# Nanobody designs against a DUF1934 domain-containing protein

Target, a DUF1934 domain-containing protein from Paenibacillus: MNEKRRVLIALESKQDGGAKTVQTFRGQFYPKDRSVYVRYDEDDELHGTVRTLLRWTPGELSLTRRGGVESEQTFAAGSRRPGRYRSPHLSFPLETETTELTAEQGGCGLPLTLQWSYTLHIGQQESSRFQLRLHIREDNS

Starting nanobody (both chains numbered sequentially): QVQLVESGGGLVQPGRSLRLSCAASGYIFSFDEMAWYRQAPGKQRELVASIFDGVYTAYADSVKGRFTISRDNGKNTVYLQMNSLKPEDTAVYYCNVINRDYWGQGTQVTVSS

In silico complex, binder last:
Amino acid sequence: MNEKRRVLIALESKQDGGAKTVQTFRGQFYPKDRSVYVRYDEDDELHGTVRTLLRWTPGELSLTRRGGVESEQTFAAGSRRPGRYRSPHLSFPLETETTELTAEQGGCGLPLTLQWSYTLHIGQQESSRFQLRLHIREDNS
Amino acid sequence: QVQLVESGGGLVQPGRSLRLSCAASGYIFSFDEMAWYRQAPGKQRELVASIFDGVYTAYADSVKGRFTISRDNGKNTVYLQMNSLKPEDTAVYYCNVINRDYWGQGTQVTVSS
């Protein structure tokens, strides 16, 4: 049954081996055949709502953001994938070079933990390295 | 807990320079477009400059050639070098992370003859 479920999302990030950051969101989880879709919103008084759609299949993760900021990033282990970033002030292409992408998923689809590491390339240069962990669990509140 | 702390404002004469700093704590940006905004009395908050990861920058027309936004190697601090200051640059200056509702208290810049 492809019923949406309310979820709590924790995103842990590290840049260039620095300190860990944690962001939390409430969102929706949509299991669909061999894919998982997760959607959440971020509201900002000045820049409006930004909606994130995460799509995961084994071997590939994409993040699409729409609203006051727009971006597309695709992550696949051993692969360098094109993407883009746009804000009210800047617009440019980028690429993500992913070294690893792993997943742990519970028997009922949740909890879902995704971990990936990538190098961001912008302006024909290697810019920053990131390590991310995304933990998604049912929102029982 | 996320904090943005602006510093470096003050009272200066026209034609002088100031350097503003914005230190971020409790937040490390996955998309690291940071911006300086300013708000003068009775006016709307406006973009001054933005920077993405030290590579791409944008400026308001009124400050082009006079102001320079930059970022240090640690990427937790953003600077605004303000040269050839004019009375119309008088405002409270705020730093902001684009696509997040994170703002500091601001730092006052007053340019007065």

Binding was never measured; every structure and outcome here came from a prediction model.

## The CDR loops and their target partners

The first design combined p.Ile28Ser in CDR1 with p.Ile51Pro in CDR2, and its predicted binding strength was far lower than for the starting nanobody, the running best. Ile28 had made a backbone hydrogen bond to target Thr21, while Ile51 only grazed target Leu90. The variant could not be placed reliably, so its contacts were unknown. Proline may have distorted the start of CDR2, but neither swap was tested alone.

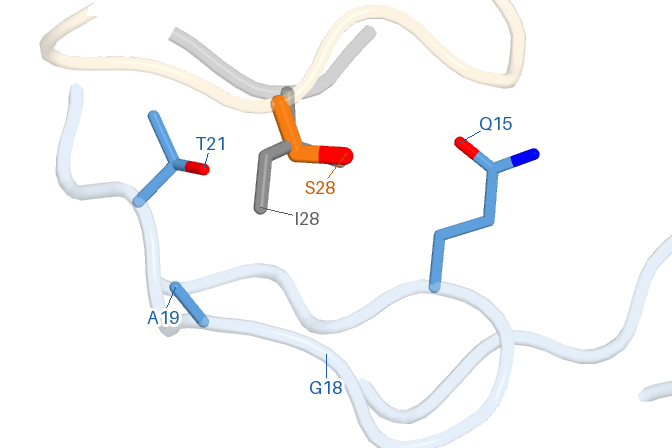
The p.Ile28Ser variant laid onto the earlier pose near target Gln15, Ala19 and Thr21, with the old side chain gray, the new one orange and target residues blue. Throughout, dashed lines are the polar contacts of just the one model drawn; the text goes by what most predictions agree on, which may be fewer bonds.

With p.Ser30Thr in CDR1 and p.Asp101Asn in CDR3, the modelled interaction gained strength over the running best. Asp101 had sat near the like charges of target Asp44 and Glu45. Neutral Asn101 stayed against Asp44 and hydrogen-bonded to the Glu45 backbone, plausibly relieving repulsion. Thr30 brushed target Phe130, as serine had, and also Ser13. Elsewhere, binder Phe31 reached target Leu120, and binder Ile28 lost its backbone bond. Both swaps were carried forward, their shares of the gain unresolved.

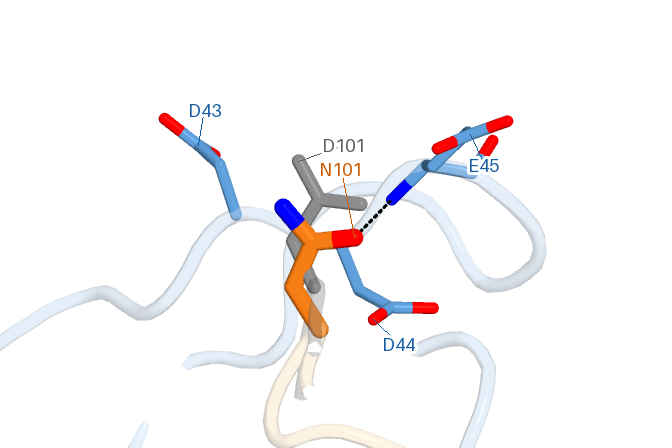
The p.Asp101Asn swap beside target Asp43, Asp44 and Glu45.

In CDR3, p.Ile98Tyr was predicted to make the binder inferior to the running best. Ile98 had rested on target His47. Tyrosine kept that partner, spread across target Leu46, Val69 and Ser87 to His89, and hydrogen-bonded to the target's Gly68 backbone. However, binder Tyr37 lost target Leu46 and binder Asn99 lost target Val50, suggesting that the ring won its contacts by displacing its neighbours.

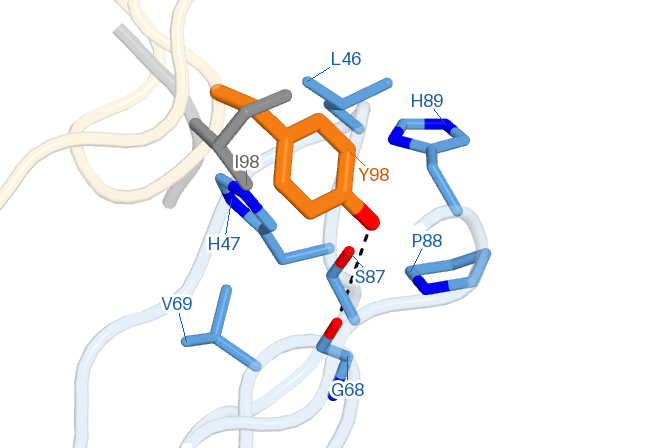
The p.Ile98Tyr swap among target Leu46, His47, Gly68, Val69 and Ser87 to His89.

The CDR1 pair p.Phe29Leu and p.Glu33Asp was expected to weaken the complex greatly. Phe29 had only skimmed target Gln15 and Phe130, but Glu33 had hydrogen-bonded to target Tyr85 and Ser87 and lain against Leu90. No trustworthy pose emerged. Aspartate, one carbon shorter, may have fallen short of those hydroxyls, although Phe29 could also have been supporting the loop.

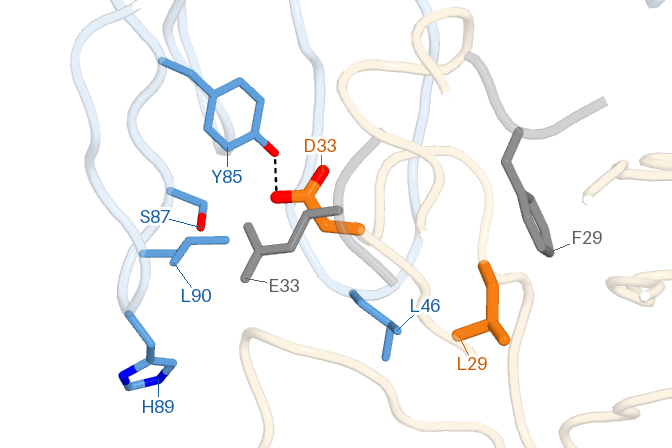
The p.Glu33Asp and p.Phe29Leu swaps, with target Tyr85, Ser87, His89 and Leu90.

For p.Asn99Tyr with p.Asn101Glu, both in CDR3, computed binding strength was lower than for the running best. Tyr99 kept asparagine's contacts with target Val50 and Val69 and added His47 and Gly68. Glu101 gave up the bond to the target's Glu45 backbone and put a negative charge back near target Asp44. Renewed repulsion was a likely cost, though the tyrosine's effect could not be separated.

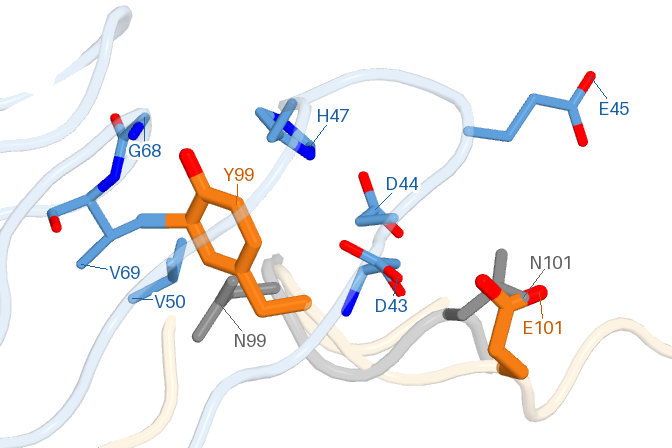
The p.Asn99Tyr and p.Asn101Glu swaps near target Asp44, Glu45, His47, Val50 and Val69.

Combining p.Asp53Glu in CDR2 with p.Arg100Ile in CDR3 gave a predicted interaction that lost strength against the running best. Asp53 had touched target Ile122 and hydrogen-bonded to Ser127; the longer glutamate instead met target Leu120 and bonded to Gln15 and Ser128. Arg100 had hydrogen-bonded to target Gln23, whereas isoleucine only grazed Gln23 and Glu42. Losing a positive, hydrogen-bonding side chain near acidic target residues may have contributed.

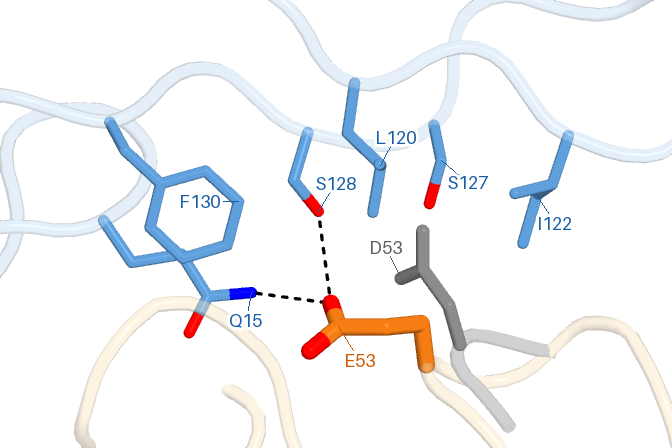
The p.Asp53Glu swap among target Gln15, Leu120, Ile122, Ser127 and Ser128.

The CDR3 swaps p.Asn99Asp and p.Arg100Phe made the binder far inferior to the running best in the model. Asn99 had lain against target Val50 and Val69, and Arg100 had bonded to target Gln23, but the variant's placement was too uncertain to give new contacts. Together the swaps made the loop more negative, which probably suited the target's acidic Glu42 to Glu45 stretch poorly.

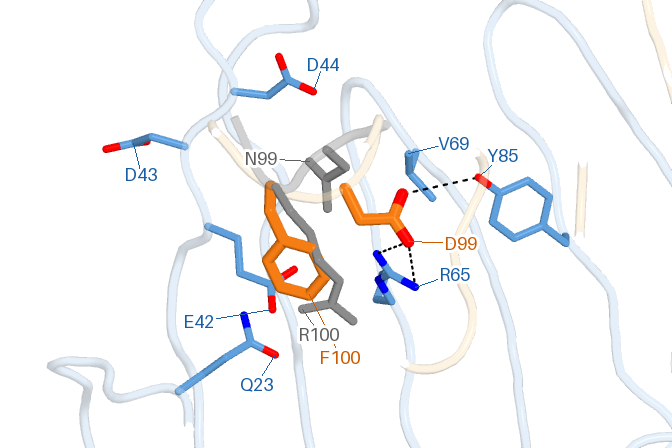
The p.Asn99Asp and p.Arg100Phe swaps near target Gln23, Glu42, Asp44, Arg65 and Val69.

Pairing p.Phe31Trp in CDR1 with p.Asn101Arg in CDR3 was expected to weaken the complex. Phe31 had nestled among target Ser71, Gln73, Tyr85, Leu94 and Leu120. The larger tryptophan kept only Gln73, turning to target Arg65 and Phe130. Arg101 lay along target Asp43 and Asp44 and exchanged the Glu45 backbone bond for one to Asp43, but formed no salt bridge. The positive charge thus brought no evident benefit, though the displaced ring might have masked one.

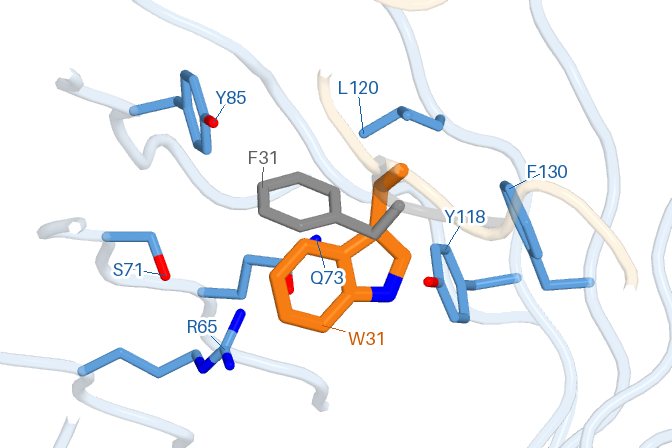
The p.Phe31Trp swap with target Arg65, Gln73, Tyr85, Leu120 and Phe130.

## CDR2 and the target's His89 to Phe92 surface

Predicted binding strength for p.Ala58Met in CDR2 with p.Tyr102Arg in CDR3 was lower than for the running best. Ala58 had fitted against target His89 and Leu90, which the longer methionine merely brushed. Tyr102 had touched target Gln23 lightly, and arginine found no lasting partner. Both positions lost contact, and the snug site at 58 may have favored a small side chain.

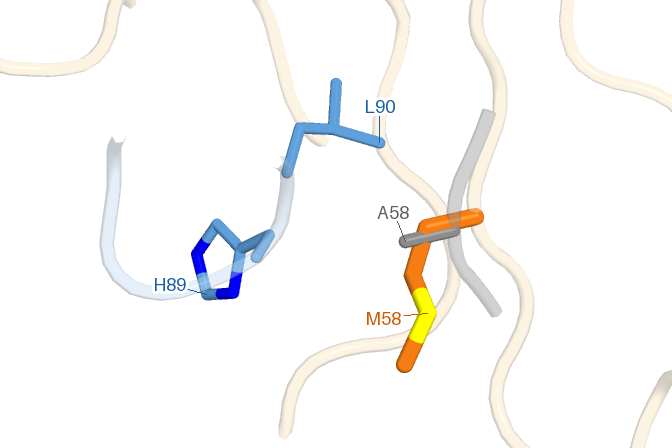
The p.Ala58Met swap next to target His89 and Leu90.

With p.Phe31Pro in CDR1 and p.Phe52Leu in CDR2, the modelled interaction lost a great deal of strength. Pro31 retained only target Tyr85 and Leu94 from the ring's partners. Leu52 kept target Tyr85 and Phe92 but lost Ile122. Binder residues 27 to 29 found new contacts, hinting at a rearranged CDR1, but these apparently did not make up for the smaller hydrophobic footprint.

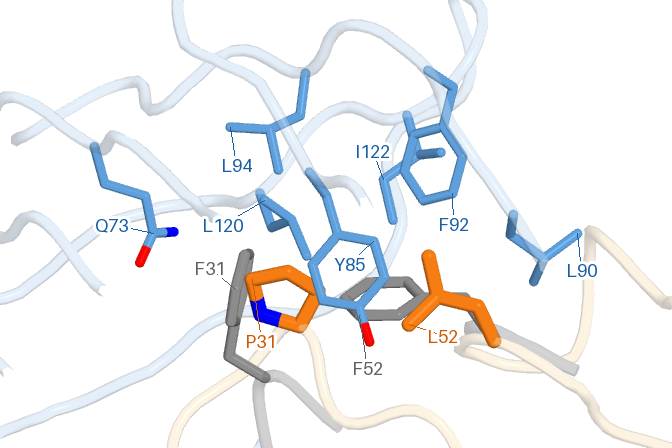
The p.Phe31Pro and p.Phe52Leu swaps among target Tyr85, Phe92, Leu94, Leu120 and Ile122.

## CDR3 and the framework around target His47 and His89

On its own, p.Asn99Gly in CDR3 was predicted to make the binder superior to the running best. Asparagine's contacts with target Val50 and Val69 gave way to a backbone hydrogen bond to target Arg65. In the binder's framework, Tyr37 gained packing against target His47, and Trp103 bonded to target Asp44. Glycine's small size and flexibility probably let the loop settle more closely. This swap was carried forward.

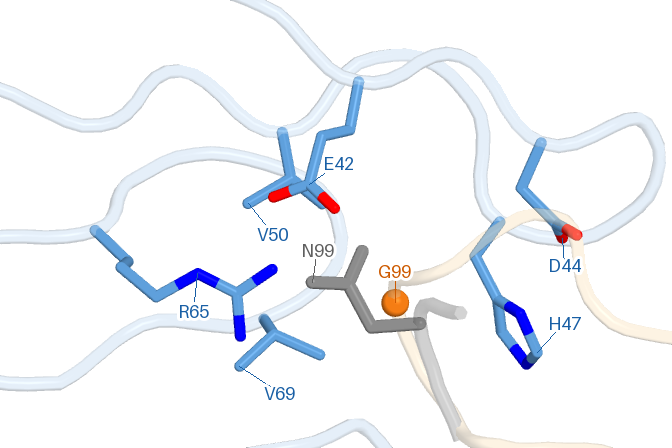
The p.Asn99Gly swap near target Asp44, His47, Val50, Arg65 and Val69.

The combination of p.Tyr56Leu in CDR2 and p.Ile98Arg in CDR3 was expected to weaken the complex. Leu56 kept tyrosine's contacts with target Leu90 and Phe92 but not Ile122, which binder Val55 also lost. Arg98 stayed on target His47, added hydrogen bonds to it and the Gly68 backbone, and reached Val69 and Pro88. As with tyrosine at 98, extra contacts came without a gain, although here the looser hold on Ile122 could have been responsible.

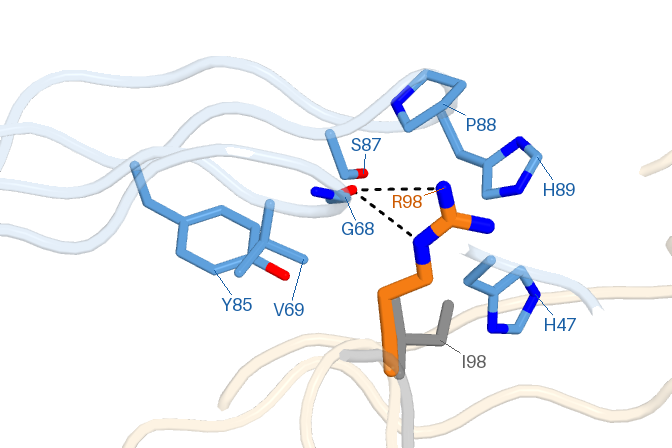
The p.Ile98Arg swap among target His47, Gly68, Val69 and Pro88.

For p.Ser50Arg alone, in CDR2, computed binding strength was far lower than for the running best. Serine had lightly touched target His89 and Leu90. Arginine pressed against His89, while binder Tyr37 lost its hydrogen bond to that histidine. Binder Ile28 and Val55 also lost target Ala19 and Ile122, respectively. The long, charged side chain probably crowded this site and shifted the wider interface.

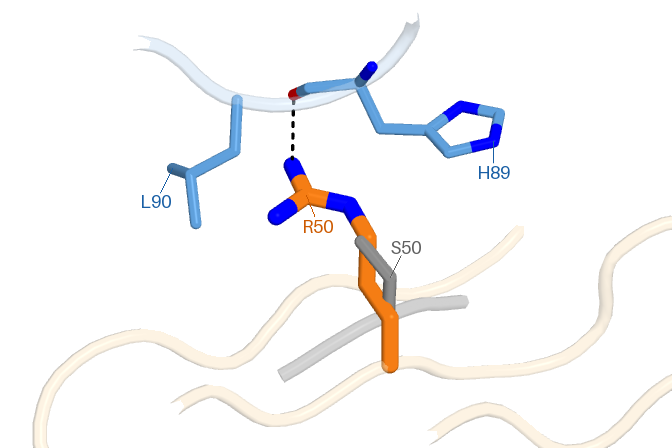
The p.Ser50Arg swap beside target His89 and Leu90.

## The target's Leu120 patch and acidic stretch

With p.Asp53Met in CDR2 and p.Asn101Gly in CDR3, the predicted interaction gained strength over the running best. Asp53 had by then contacted only target Ile122; methionine also covered Leu120 and Ser127, a sensible match for a largely nonpolar patch. Gly101 replaced side-chain packing against target Asp44 with a backbone hydrogen bond, and binder Asn96 bonded to Asp44 too. Either swap could have driven the gain, and both were carried forward.

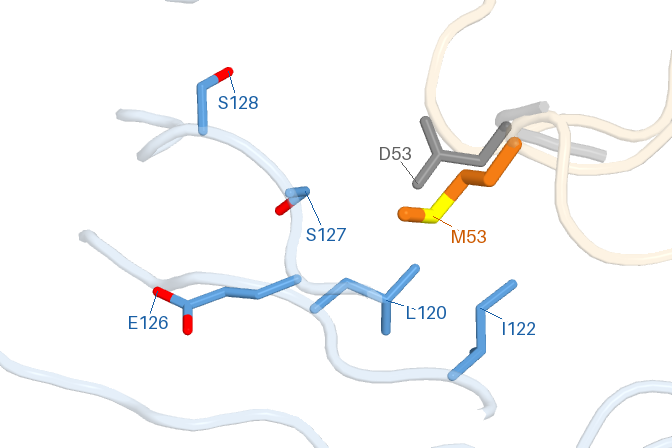
The p.Asp53Met swap against target Leu120, Ile122 and Ser127.

In CDR1, p.Gly26Met with p.Phe31Ser left the binder about on par with the running best in the prediction. Met26 settled against target Thr21, which glycine had only skimmed. Phe31, now lying against target Tyr118, Leu120, Ser127 and Phe130, became a serine that retained only Phe130. Either the methionine compensated or the ring mattered less than its contacts suggested. Neither swap was kept.

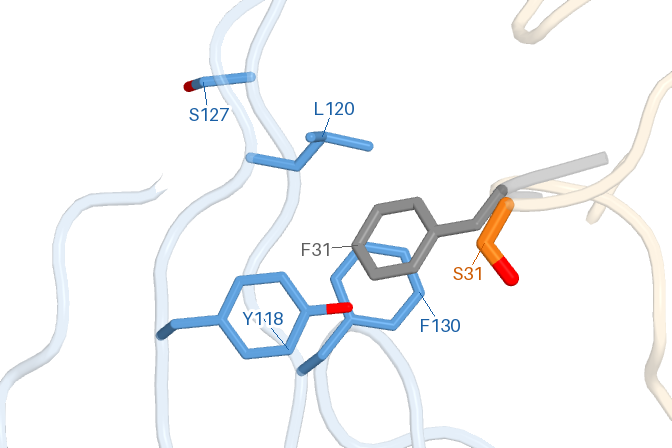
The p.Phe31Ser swap with target Tyr118, Leu120, Ser127 and Phe130.

Together, p.Gly26Pro in CDR1 and p.Gly101Leu in CDR3 were expected to weaken the complex severely. Pro26 grazed target Thr21 much as glycine had. Leu101 leaned on target Asp43 and lost the backbone bond to Asp44. Binder Asn96 also lost its bond to Asp44, while binder Arg45 lost its salt bridge to target Glu45 and binder Trp103 its packing there. This pointed to leucine disrupting the polar network, though strain from proline could not be excluded.

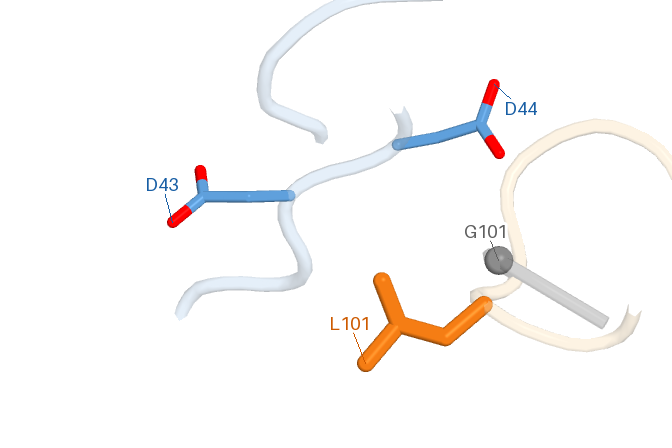
The p.Gly101Leu swap beside target Asp43 and Asp44.

Predicted binding strength for p.Phe52Gln alone, in CDR2, was lower than for the running best. Phenylalanine had spanned target Tyr85, Phe92, Leu120 and Ile122; glutamine kept only Phe92. Binder Val55 picked up target Glu126 without rescuing the design. Since leucine at 52 had also lost coverage, this hydrophobic cluster seemed to prefer a broad aromatic side chain.

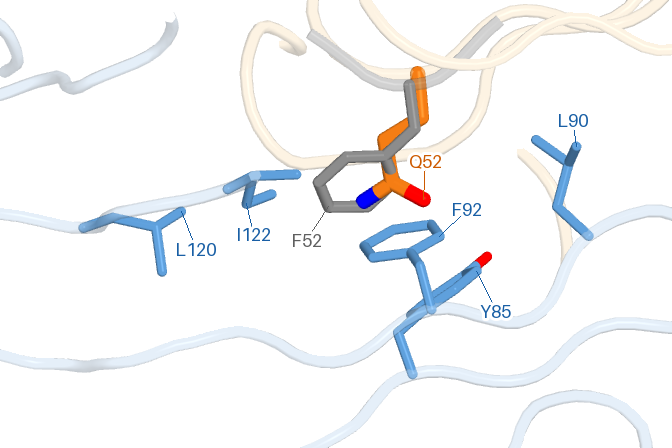
The p.Phe52Gln swap among target Tyr85, Phe92, Leu120 and Ile122.

## What the predictions favored for this target

The overall best design carried p.Ser30Thr, p.Asp53Met, p.Asn99Gly and p.Asp101Gly, the last by way of asparagine. It was predicted to bind far better than the starting nanobody, and its interface was modelled with confidence.

Its sequence: QVQLVESGGGLVQPGRSLRLSCAASGYIFTFDEMAWYRQAPGKQRELVASIFMGVYTAYADSVKGRFTISRDNGKNTVYLQMNSLKPEDTAVYYCNVIGRGYWGQGTQVTVSS

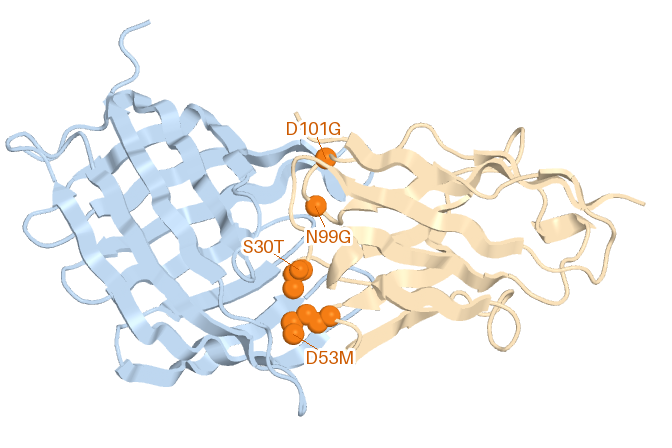
The final complex, with the target pale blue, the binder pale orange and side chains that differ from the start as orange spheres.

The predictions favored hydrophobic cover over target Tyr85, Leu90, Phe92, Leu120 and Ile122, supplied by binder Phe52, Met53, Val55 and Tyr56. The evidence was clearest for an aromatic ring at 52. Binder Phe31 extended this cover but appeared more negotiable. Nearby, binder Glu33 provided the reach to bond with target Tyr85 and Ser87, and binder Tyr37 bonded to target His47 and His89. Small side chains at binder positions 50 and 58 suited the close approach to target His89 and Leu90.

In CDR3, the predictions favored compact Ile98 and glycines at 99 and 101, whose backbones bonded to target Arg65 and Asp44. Only the glycine at 99 was shown to help on its own. Binder Arg100 and Arg45 formed salt bridges with target Glu42 and Glu45, respectively, while binder Asn96 and Trp103 bonded to target Asp44.

The changes to avoid, on these predictions, were arginine at binder position 50, tyrosine at 98 and glutamine at 52. Paired swaps also argued, less firmly, against acidic or bulky residues at 99 and 101, shortening Glu33, replacing Arg100 with a hydrophobic residue, and placing proline in CDR1 or CDR2.